Engineer: The target is the chaperone-modulator protein CbpM from Pseudomonadota: MIVLDEEEITLADLTRTCRVRTEWVMELVDEGVIEPRSHAGPQWRFSATSIVRIQKAQRLQSDLGVNVPGIALALQLLDRIDNLESRLRAASVRPELHDHDDD

The starting binder is an antibody Fv: VH: EVQLQQSGAELVKPGASVKLSCTASGFTDTLYFIHWVKQRPEQGLEWIGRILPFAGLTKYDPKFQGKATITADTSSNAAYLQLSSLTSEDTAVYFCARYEGNKAYWGQGTLVTVSS VL: DIVLTQSPASLAVSLGQRATISCRASESLYDSGYNYLHWYQQKPGQPPKLLIYRASNLQSGIPTRFSGSGSRTDFTLTINPVEADDVATYYCQQSYNEIYAFGGGTKLEIK

Co-folded model of the target and the binder:
Amino acid sequence: MIVLDEEEITLADLTRTCRVRTEWVMELVDEGVIEPRSHAGPQWRFSATSIVRIQKAQRLQSDLGVNVPGIALALQLLDRIDNLESRLRAASVRPELHDHDDD
Amino acid sequence: EVQLQQSGAELVKPGASVKLSCTASGFTDTLYFIHWVKQRPEQGLEWIGRILPFAGLTKYDPKFQGKATITADTSSNAAYLQLSSLTSEDTAVYFCARYEGNKAYWGQGTLVTVSS
Amino acid sequence: DIVLTQSPASLAVSLGQRATISCRASESLYDSGYNYLHWYQQKPGQPPKLLIYRASNLQSGIPTRFSGSGSRTDFTLTINPVEADDVATYYCQQSYNEIYAFGGGTKLEIK
Repeated sequence: MIVLDEEEITLADLTRTCRVRTEWVMELVDEGVIEPRSHAGPQWRFSATSIVRIQKAQRLQSDLGVNVPGIALALQLLDRIDNLESRLRAASVRPELHDHDDD
Repeated sequence: EVQLQQSGAELVKPGASVKLSCTASGFTDTLYFIHWVKQRPEQGLEWIGRILPFAGLTKYDPKFQGKATITADTSSNAAYLQLSSLTSEDTAVYFCARYEGNKAYWGQGTLVTVSS
Repeated sequence: DIVLTQSPASLAVSLGQRATISCRASESLYDSGYNYLHWYQQKPGQPPKLLIYRASNLQSGIPTRFSGSGSRTDFTLTINPVEADDVATYYCQQSYNEIYAFGGGTKLEIK
């Protein structure tokens, strides 16, 4: 099933909800942590999932004290770990690969 | 099963207020919007507004500012549409709608009749 | 405010023929590779049903005889071939800005 999020929130809604400054959100965009869904600059709008992504970024900044490039790297690595773990679970369930599981 | 269940029909007097409900069941997403849409008898669809219950964020068509108030209760998976200072122009069927992925889900509609 | 103008207001089409419904937006609905225009079908006594999203993408479970085309300000819903079950009113809707306005509707009838 293809999940399509057509609905967007404004930059102002995002900054108010997450209690972050606009400048910090723009740094996250510049580093690819979140991506605007429409129009650059003052007309930026985002998927509601950006709220969760920013909350993760805030926790990383709080826990590790890293700058935005460091947050971007950490989130990329965490995304990759999640992907690899998902692949591992799928491989262990495949009937054709049951004999592989004894490695 | 996935569905939106709306509250029953309302017969109300001019000047009163009414609060309509829309309850979601069977959905898996936690980040979603609930939309409200008005349809007067034999007329087209009018978008009223929406709410993101997770954050309490609302948006309204300007012509419904002051007329409509959208709220939500995430613990009961419900959204509400309150209509104030009712007039005969508020007589309509009111739908709630929610998107999950590329699918749209609609409630059955609630008829509000404003009569003196 | 983005205004959506549908034409015609009503349309009578013979079974098996093609129906074409137009929606024109007062400003472009295009951004970043997508057109934020959607098509709905509504039968009497029923809620609307999504047919086409983002101008040309067929919703799951909708017959392939429905298709959408167009870009920016000019959009078309095509039903080919028209079947008896297609008697309904059709609406376009935009989600380009935060005010998700509907078009005025086009009533399709079988002649």

Where does it sit?

Analyst: Across CbpM's N-terminal stretch and neighbouring helices. Heavy-chain (HC) loops cover E7, I9, D13, A48, T49 and I51, while the light chain (LC) reaches L4, E6, T10, H39 and R45. Residues without HC or LC are the target's, and numbering is sequential along each chain. Every structure and binding effect here is computed, and none is measured.

Engineer: Does HC L31I/LC E98T weaken or strengthen the predicted grip?

Analyst: It strengthens it, so this mutant becomes the incumbent. In CDR-H1, HC I31 keeps the contact with T49 and adds A48. In CDR-L3, LC E98 lies against T10 with its negative charge near D13, whereas the neutral threonine rests on I9. HC Y99 and LC Y100 also pick up E7. Less repulsion and a closer fit may both help.

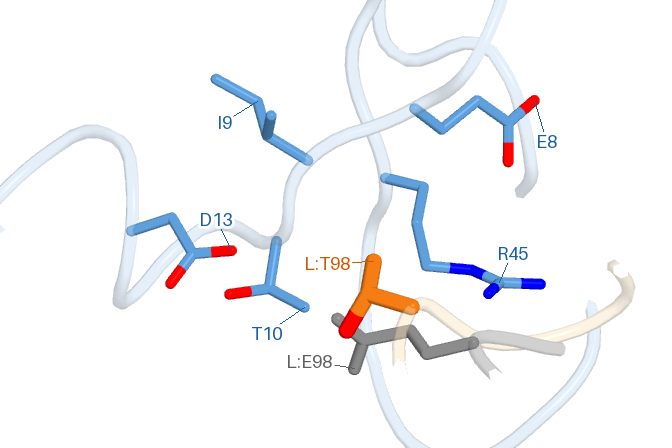
LC E98T near I9, T10 and D13, with the old side chain gray, the new one orange and target residues blue. Each close-up shows one of several predicted models, with close polar atoms joined by dashes; only those that persist from model to model count as bonds in the text.

Engineer: Does HC Y99Q/HC E100H/LC Y100R do anything to binding?

Analyst: Yes, predicted binding falls sharply. In CDR-H3, HC Y99 covers L4, D5 and E7, but glutamine only hydrogen-bonds to D5's backbone, and HC H100 finds no lasting partner. LC R100 turns a hydrogen bond with E7 into a salt bridge, yet the binder shifts, breaking the links from HC H35 to E7 and HC K59 to D13. The new bridge apparently cannot compensate.

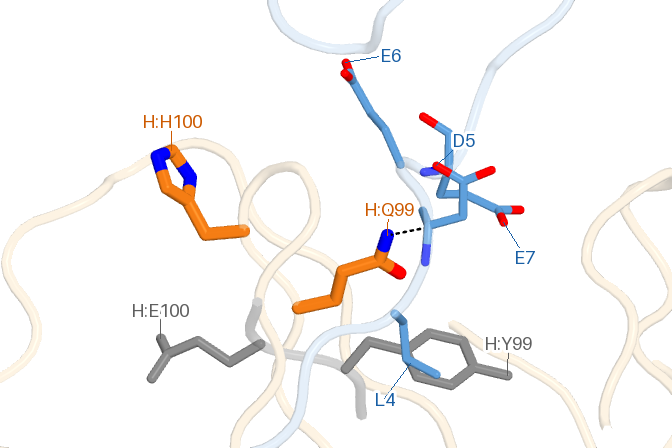
HC Y99Q/HC E100H beside L4, D5, E6 and E7.

Engineer: Is HC F33L/HC R50K a predicted gain, a loss or neutral?

Analyst: A large loss, with no reliable placement of the binder. In the incumbent, HC F33 lies against E7, I9 and A48, and HC R50 in CDR-H2 hydrogen-bonds to E8's backbone. Leucine lacks the broad ring and lysine offers fewer hydrogen-bond donors, so either could undermine this central patch.

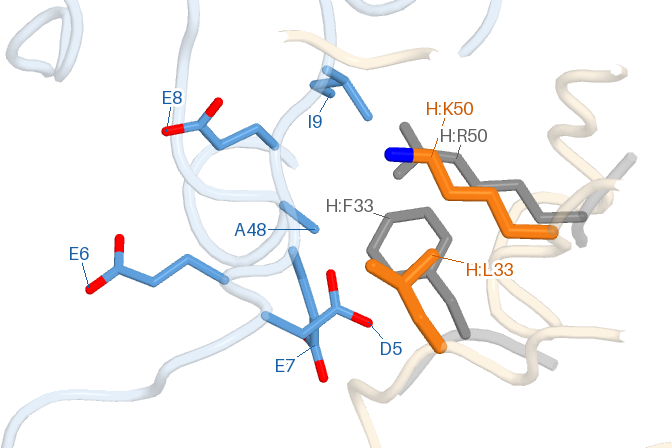
HC F33L/HC R50K with E7, E8, I9 and A48.

Engineer: Is the grip expected to tighten or loosen with HC A55V/HC E100R?

Analyst: Neither, it is essentially unchanged, and the incumbent stays. In CDR-H2, valine settles against T17 and I51, which alanine only grazes. HC R100 gives up glutamate's faint contact with D5. HC I31 gains V52 and HC F54 gains Q55, but HC L52 loses A48, so the changes may cancel.

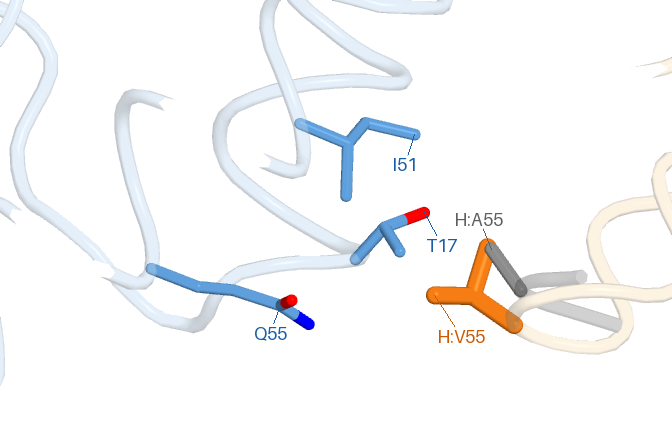
HC A55V next to T17, I51 and Q55.

Engineer: Does HC G101H/LC Y96E have any effect?

Analyst: Yes, it weakens predicted binding. The backbone of HC G101 in CDR-H3 hydrogen-bonds to D5, and histidine loses that hold. LC E96 keeps tyrosine's backbone hydrogen bond to R45. Glycine may permit a close approach that a side chain obstructs, though either replacement could contribute.

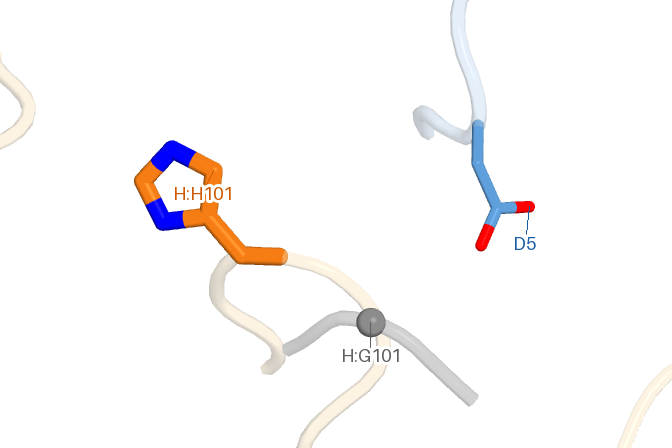
HC G101H beside D5.

Engineer: How would you label HC D29Q/HC A55P/HC Y99M?

Analyst: A large predicted loss, with no dependable bound arrangement. Glutamine removes a negative charge near D5, which looks harmless. But proline constrains CDR-H2 beside T17 and I51, and methionine replaces the ring covering L4, D5 and E7. Those are plausible culprits.

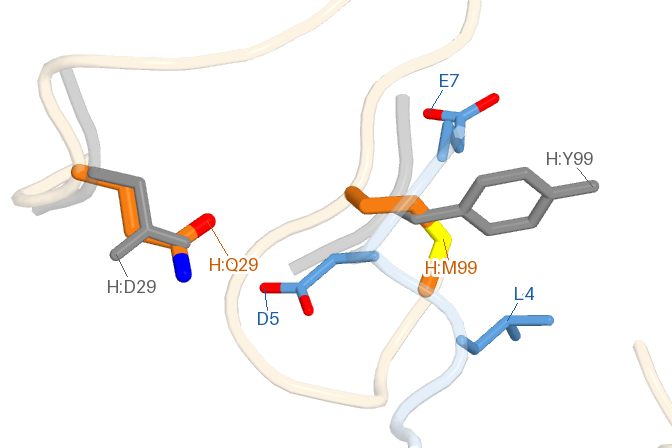
HC Y99M/HC D29Q laid onto the incumbent's pose near L4, D5 and E7.

Engineer: Does HC E100R/HC N102D/LC N97D weaken or strengthen the hold?

Analyst: It strengthens the predicted hold, and all three carry forward. LC N97 only brushes R45, while aspartate forms a salt bridge with it. HC R100 stays marginal to D5, and HC D102 gives up asparagine's packing with V3 and hydrogen bond to L4's backbone. HC I31 gains V52 and HC F54 gains Q55. The bridge is an appealing explanation, but it isn't isolated.

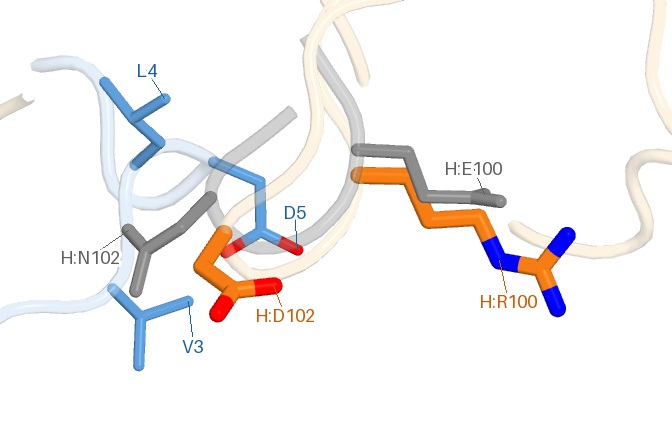
HC N102D/HC E100R near V3, L4 and D5.

Engineer: Does HC L57V/HC Y99F/HC R100Y change anything?

Analyst: Yes, predicted binding is much weaker, and the docking becomes uncertain. HC L57 in CDR-H2 spans I9 and D13, which shorter valine may not manage. HC Y99, against L4 and E7, loses its hydroxyl, and a ring replaces the arginine at the edge of D5. The cause is unresolved.

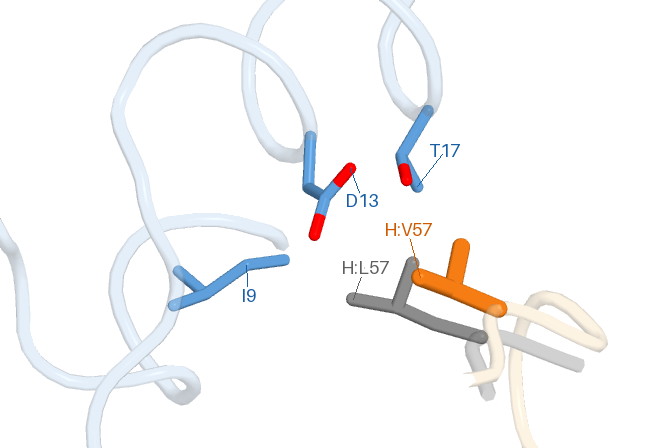
HC L57V with I9, D13 and T17.

Engineer: Gain, loss or neutral for HC Y99W/HC G101S/LC D97L?

Analyst: A heavy predicted loss. Tryptophan leaves L4 and only skims E7. Serine touches E6 but forfeits glycine's backbone hydrogen bonds with L4 and D5. LC L97 still meets R45 but cannot pair with its charge. Each replacement removes something plausibly useful.

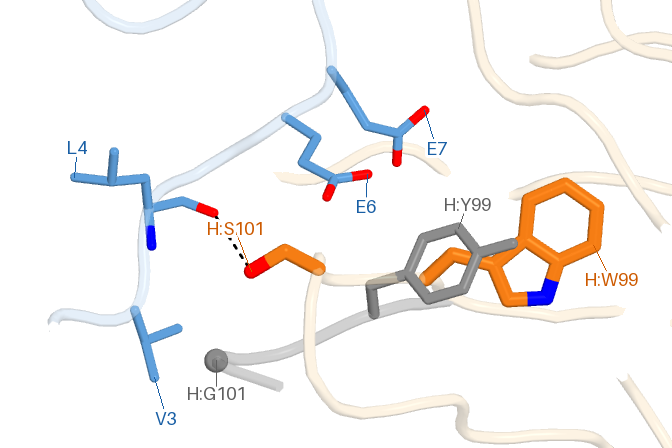
HC G101S/HC Y99W near V3, L4, E6 and E7, with the old binder laid onto the new pose.

Engineer: Which way does HC F54L/LC Y96R move the grip?

Analyst: It is predicted to weaken. The HC F54 ring in CDR-H2 covers I51, V52 and Q55, while leucine scarcely reaches the first two. LC R96 keeps the backbone bond to R45, though it brings a like charge. Reduced hydrophobic coverage is the visible change and a likely contributor.

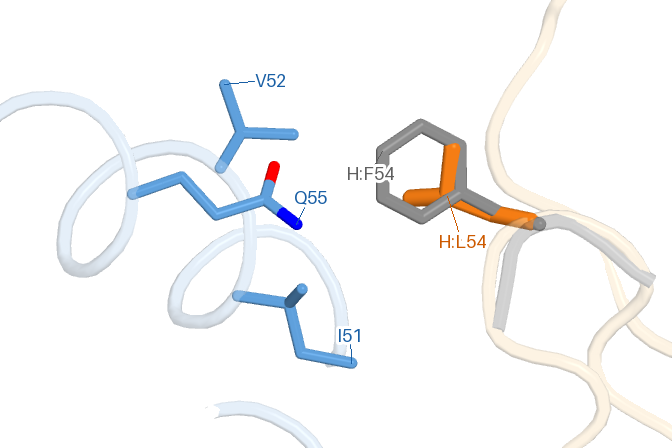
HC F54L facing I51, V52 and Q55.

Engineer: Does HC Y99F/HC G101R affect binding at all?

Analyst: Yes, it is expected to weaken it. Phenylalanine loses L4 and hardly meets E7. Arginine drops glycine's backbone bonds with L4 and D5 and forms no salt bridge despite the nearby acids. Contacts with V52 and Q55 also go. Backbone fit seems to matter more here than added positive charge.

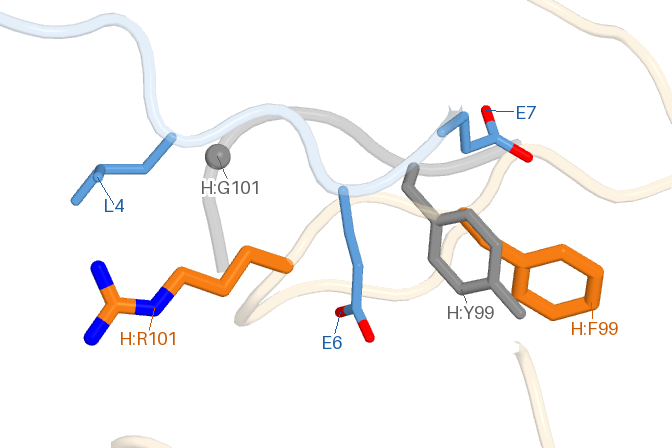
HC G101R/HC Y99F near L4, E6 and E7, with the old binder laid onto the new pose.

Engineer: How do you class HC L57F/LC Y53H/LC R54N?

Analyst: As a large predicted loss. HC F57 keeps D13 but trades I9 for R16 and T17. Framework residue LC H53 retains little of tyrosine's contact with L4. In CDR-L2, LC N54 removes a like charge near R37, but also arginine's contact with I2 and bond to V3's backbone. HC L52 and HC F54 lose contacts too, suggesting that both chains fit less well.

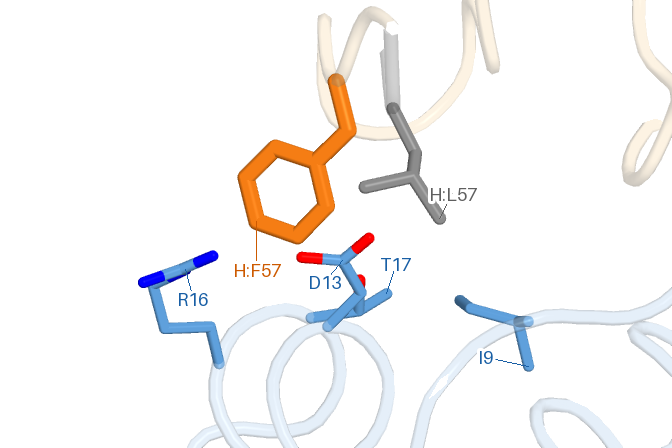
HC L57F among I9, D13, R16 and T17.

Engineer: Is the grip stronger or weaker with HC A55P/HC D102L?

Analyst: Far weaker, as modelled. Proline gains T17, but neighbouring HC F54 comes away from I51, V52 and Q55. HC L102 touches M1 in place of aspartate's slight contacts with V3 and L4. Both proline mutants fare badly, which fits a distorted CDR-H2 without proving it.

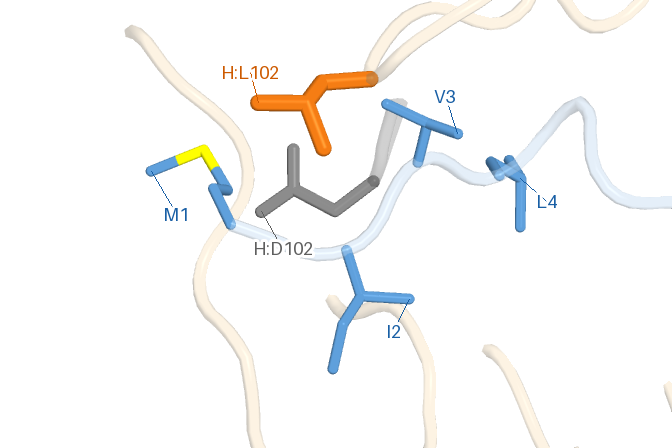
HC D102L beside M1, I2, V3 and L4.

Engineer: Does HC A55V/LC Y36K make any difference?

Analyst: Yes, it strengthens predicted binding, giving a new incumbent. Valine again fills the space by T17 and I51. In CDR-L1, LC Y36 hardly reaches E8, whereas lysine forms a salt bridge with it. This comes despite HC G101 losing its bond to D5's backbone and LC Y53 losing L4. Valine's earlier mutant is neutral, which hints at the lysine, but the backgrounds differ.

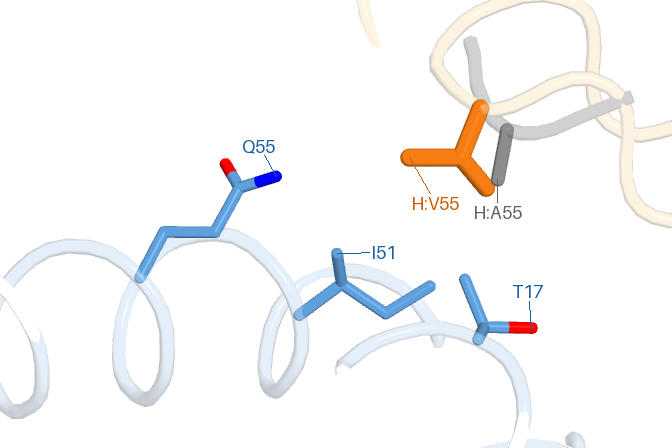
HC A55V alongside T17, I51 and Q55.

Engineer: What label fits HC V55N/HC Y99W/LC D31N?

Analyst: A predicted loss. HC N55 exchanges packing against T17 and I51 for a hydrogen bond to T17. Tryptophan only grazes E7, as tyrosine now does. LC N31 removes a like charge near E8 and bonds to S38's backbone instead of its side chain. HC L52 loses A48 and HC F54 loses V52, so poorer nonpolar contact may outweigh the charge relief.

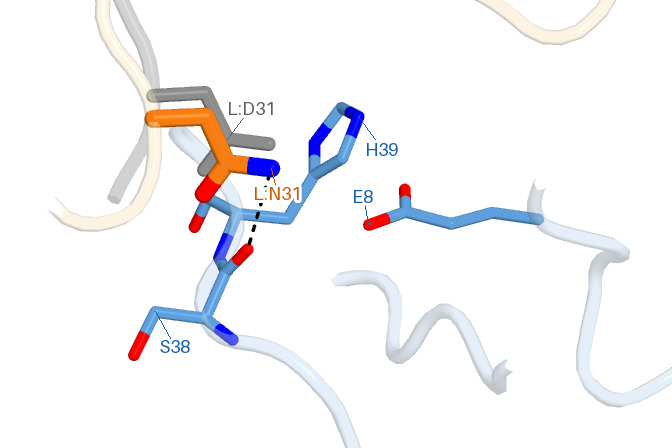
LC D31N near E8, S38 and H39.

Engineer: Does HC F33L/HC R50L/LC Y96R weaken or strengthen the grip?

Analyst: It greatly weakens the predicted grip, and no convincing complex emerges. The ring against E7, I9 and A48 goes, as does the one against H39. Leucine also cannot reproduce HC R50's salt bridge with E7 or bond to E8's backbone. Both mutants changing HC F33 and HC R50 do badly, but neither separates their roles.

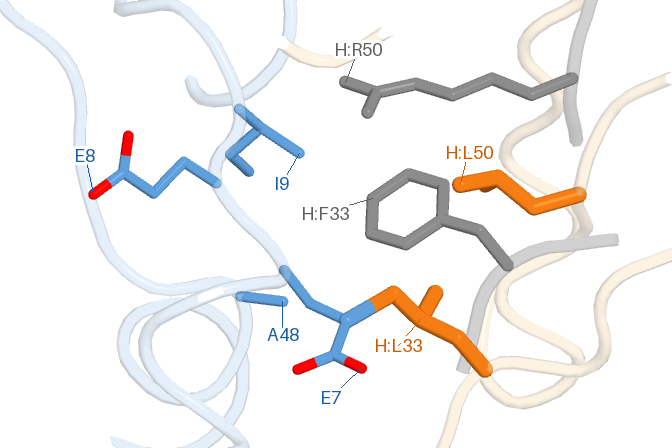
HC F33L/HC R50L around E7, E8, I9 and A48.

Engineer: Which design is best overall?

Analyst: The incumbent, carrying HC L31I/A55V/E100R/N102D and LC Y36K/N97D/E98T. Its predicted binding is far better than the start's, with moderate confidence in the interface. Its sequence is: VH: EVQLQQSGAELVKPGASVKLSCTASGFTDTIYFIHWVKQRPEQGLEWIGRILPFVGLTKYDPKFQGKATITADTSSNAAYLQLSSLTSEDTAVYFCARYRGDKAYWGQGTLVTVSS VL: DIVLTQSPASLAVSLGQRATISCRASESLYDSGYNKLHWYQQKPGQPPKLLIYRASNLQSGIPTRFSGSGSRTDFTLTINPVEADDVATYYCQQSYDTIYAFGGGTKLEIK

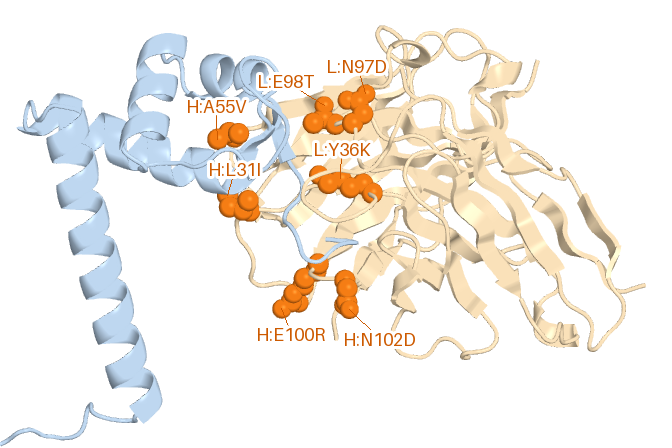
The final complex, with the target pale blue, the binder pale orange and side chains that differ from the start as orange spheres.

Engineer: What does this target want from a binder?

Analyst: The predictions favor a hydrophobic surface with well-placed charges around it. HC F33 and HC F54 supply rings, and HC I31, L52, V55 and L57 supply aliphatic side chains, together covering I9, T17 and the helix around A48 to V52. HC R50, HC H35 and LC Y100 give E7 polar partners. Lysines at HC 59 and LC 36 meet D13 and E8, aspartate at LC 97 meets R45, and neutral threonine suits LC 98.

They also favor keeping HC G101 for backbone hydrogen bonds to the N-terminal stretch, along with HC Y99 and LC Y96. They disfavor proline at HC 55, resizing HC L57, shrinking the rings, and adding a salt bridge at the expense of existing contacts. Every mutant combines replacements, so each single-position preference remains an inference.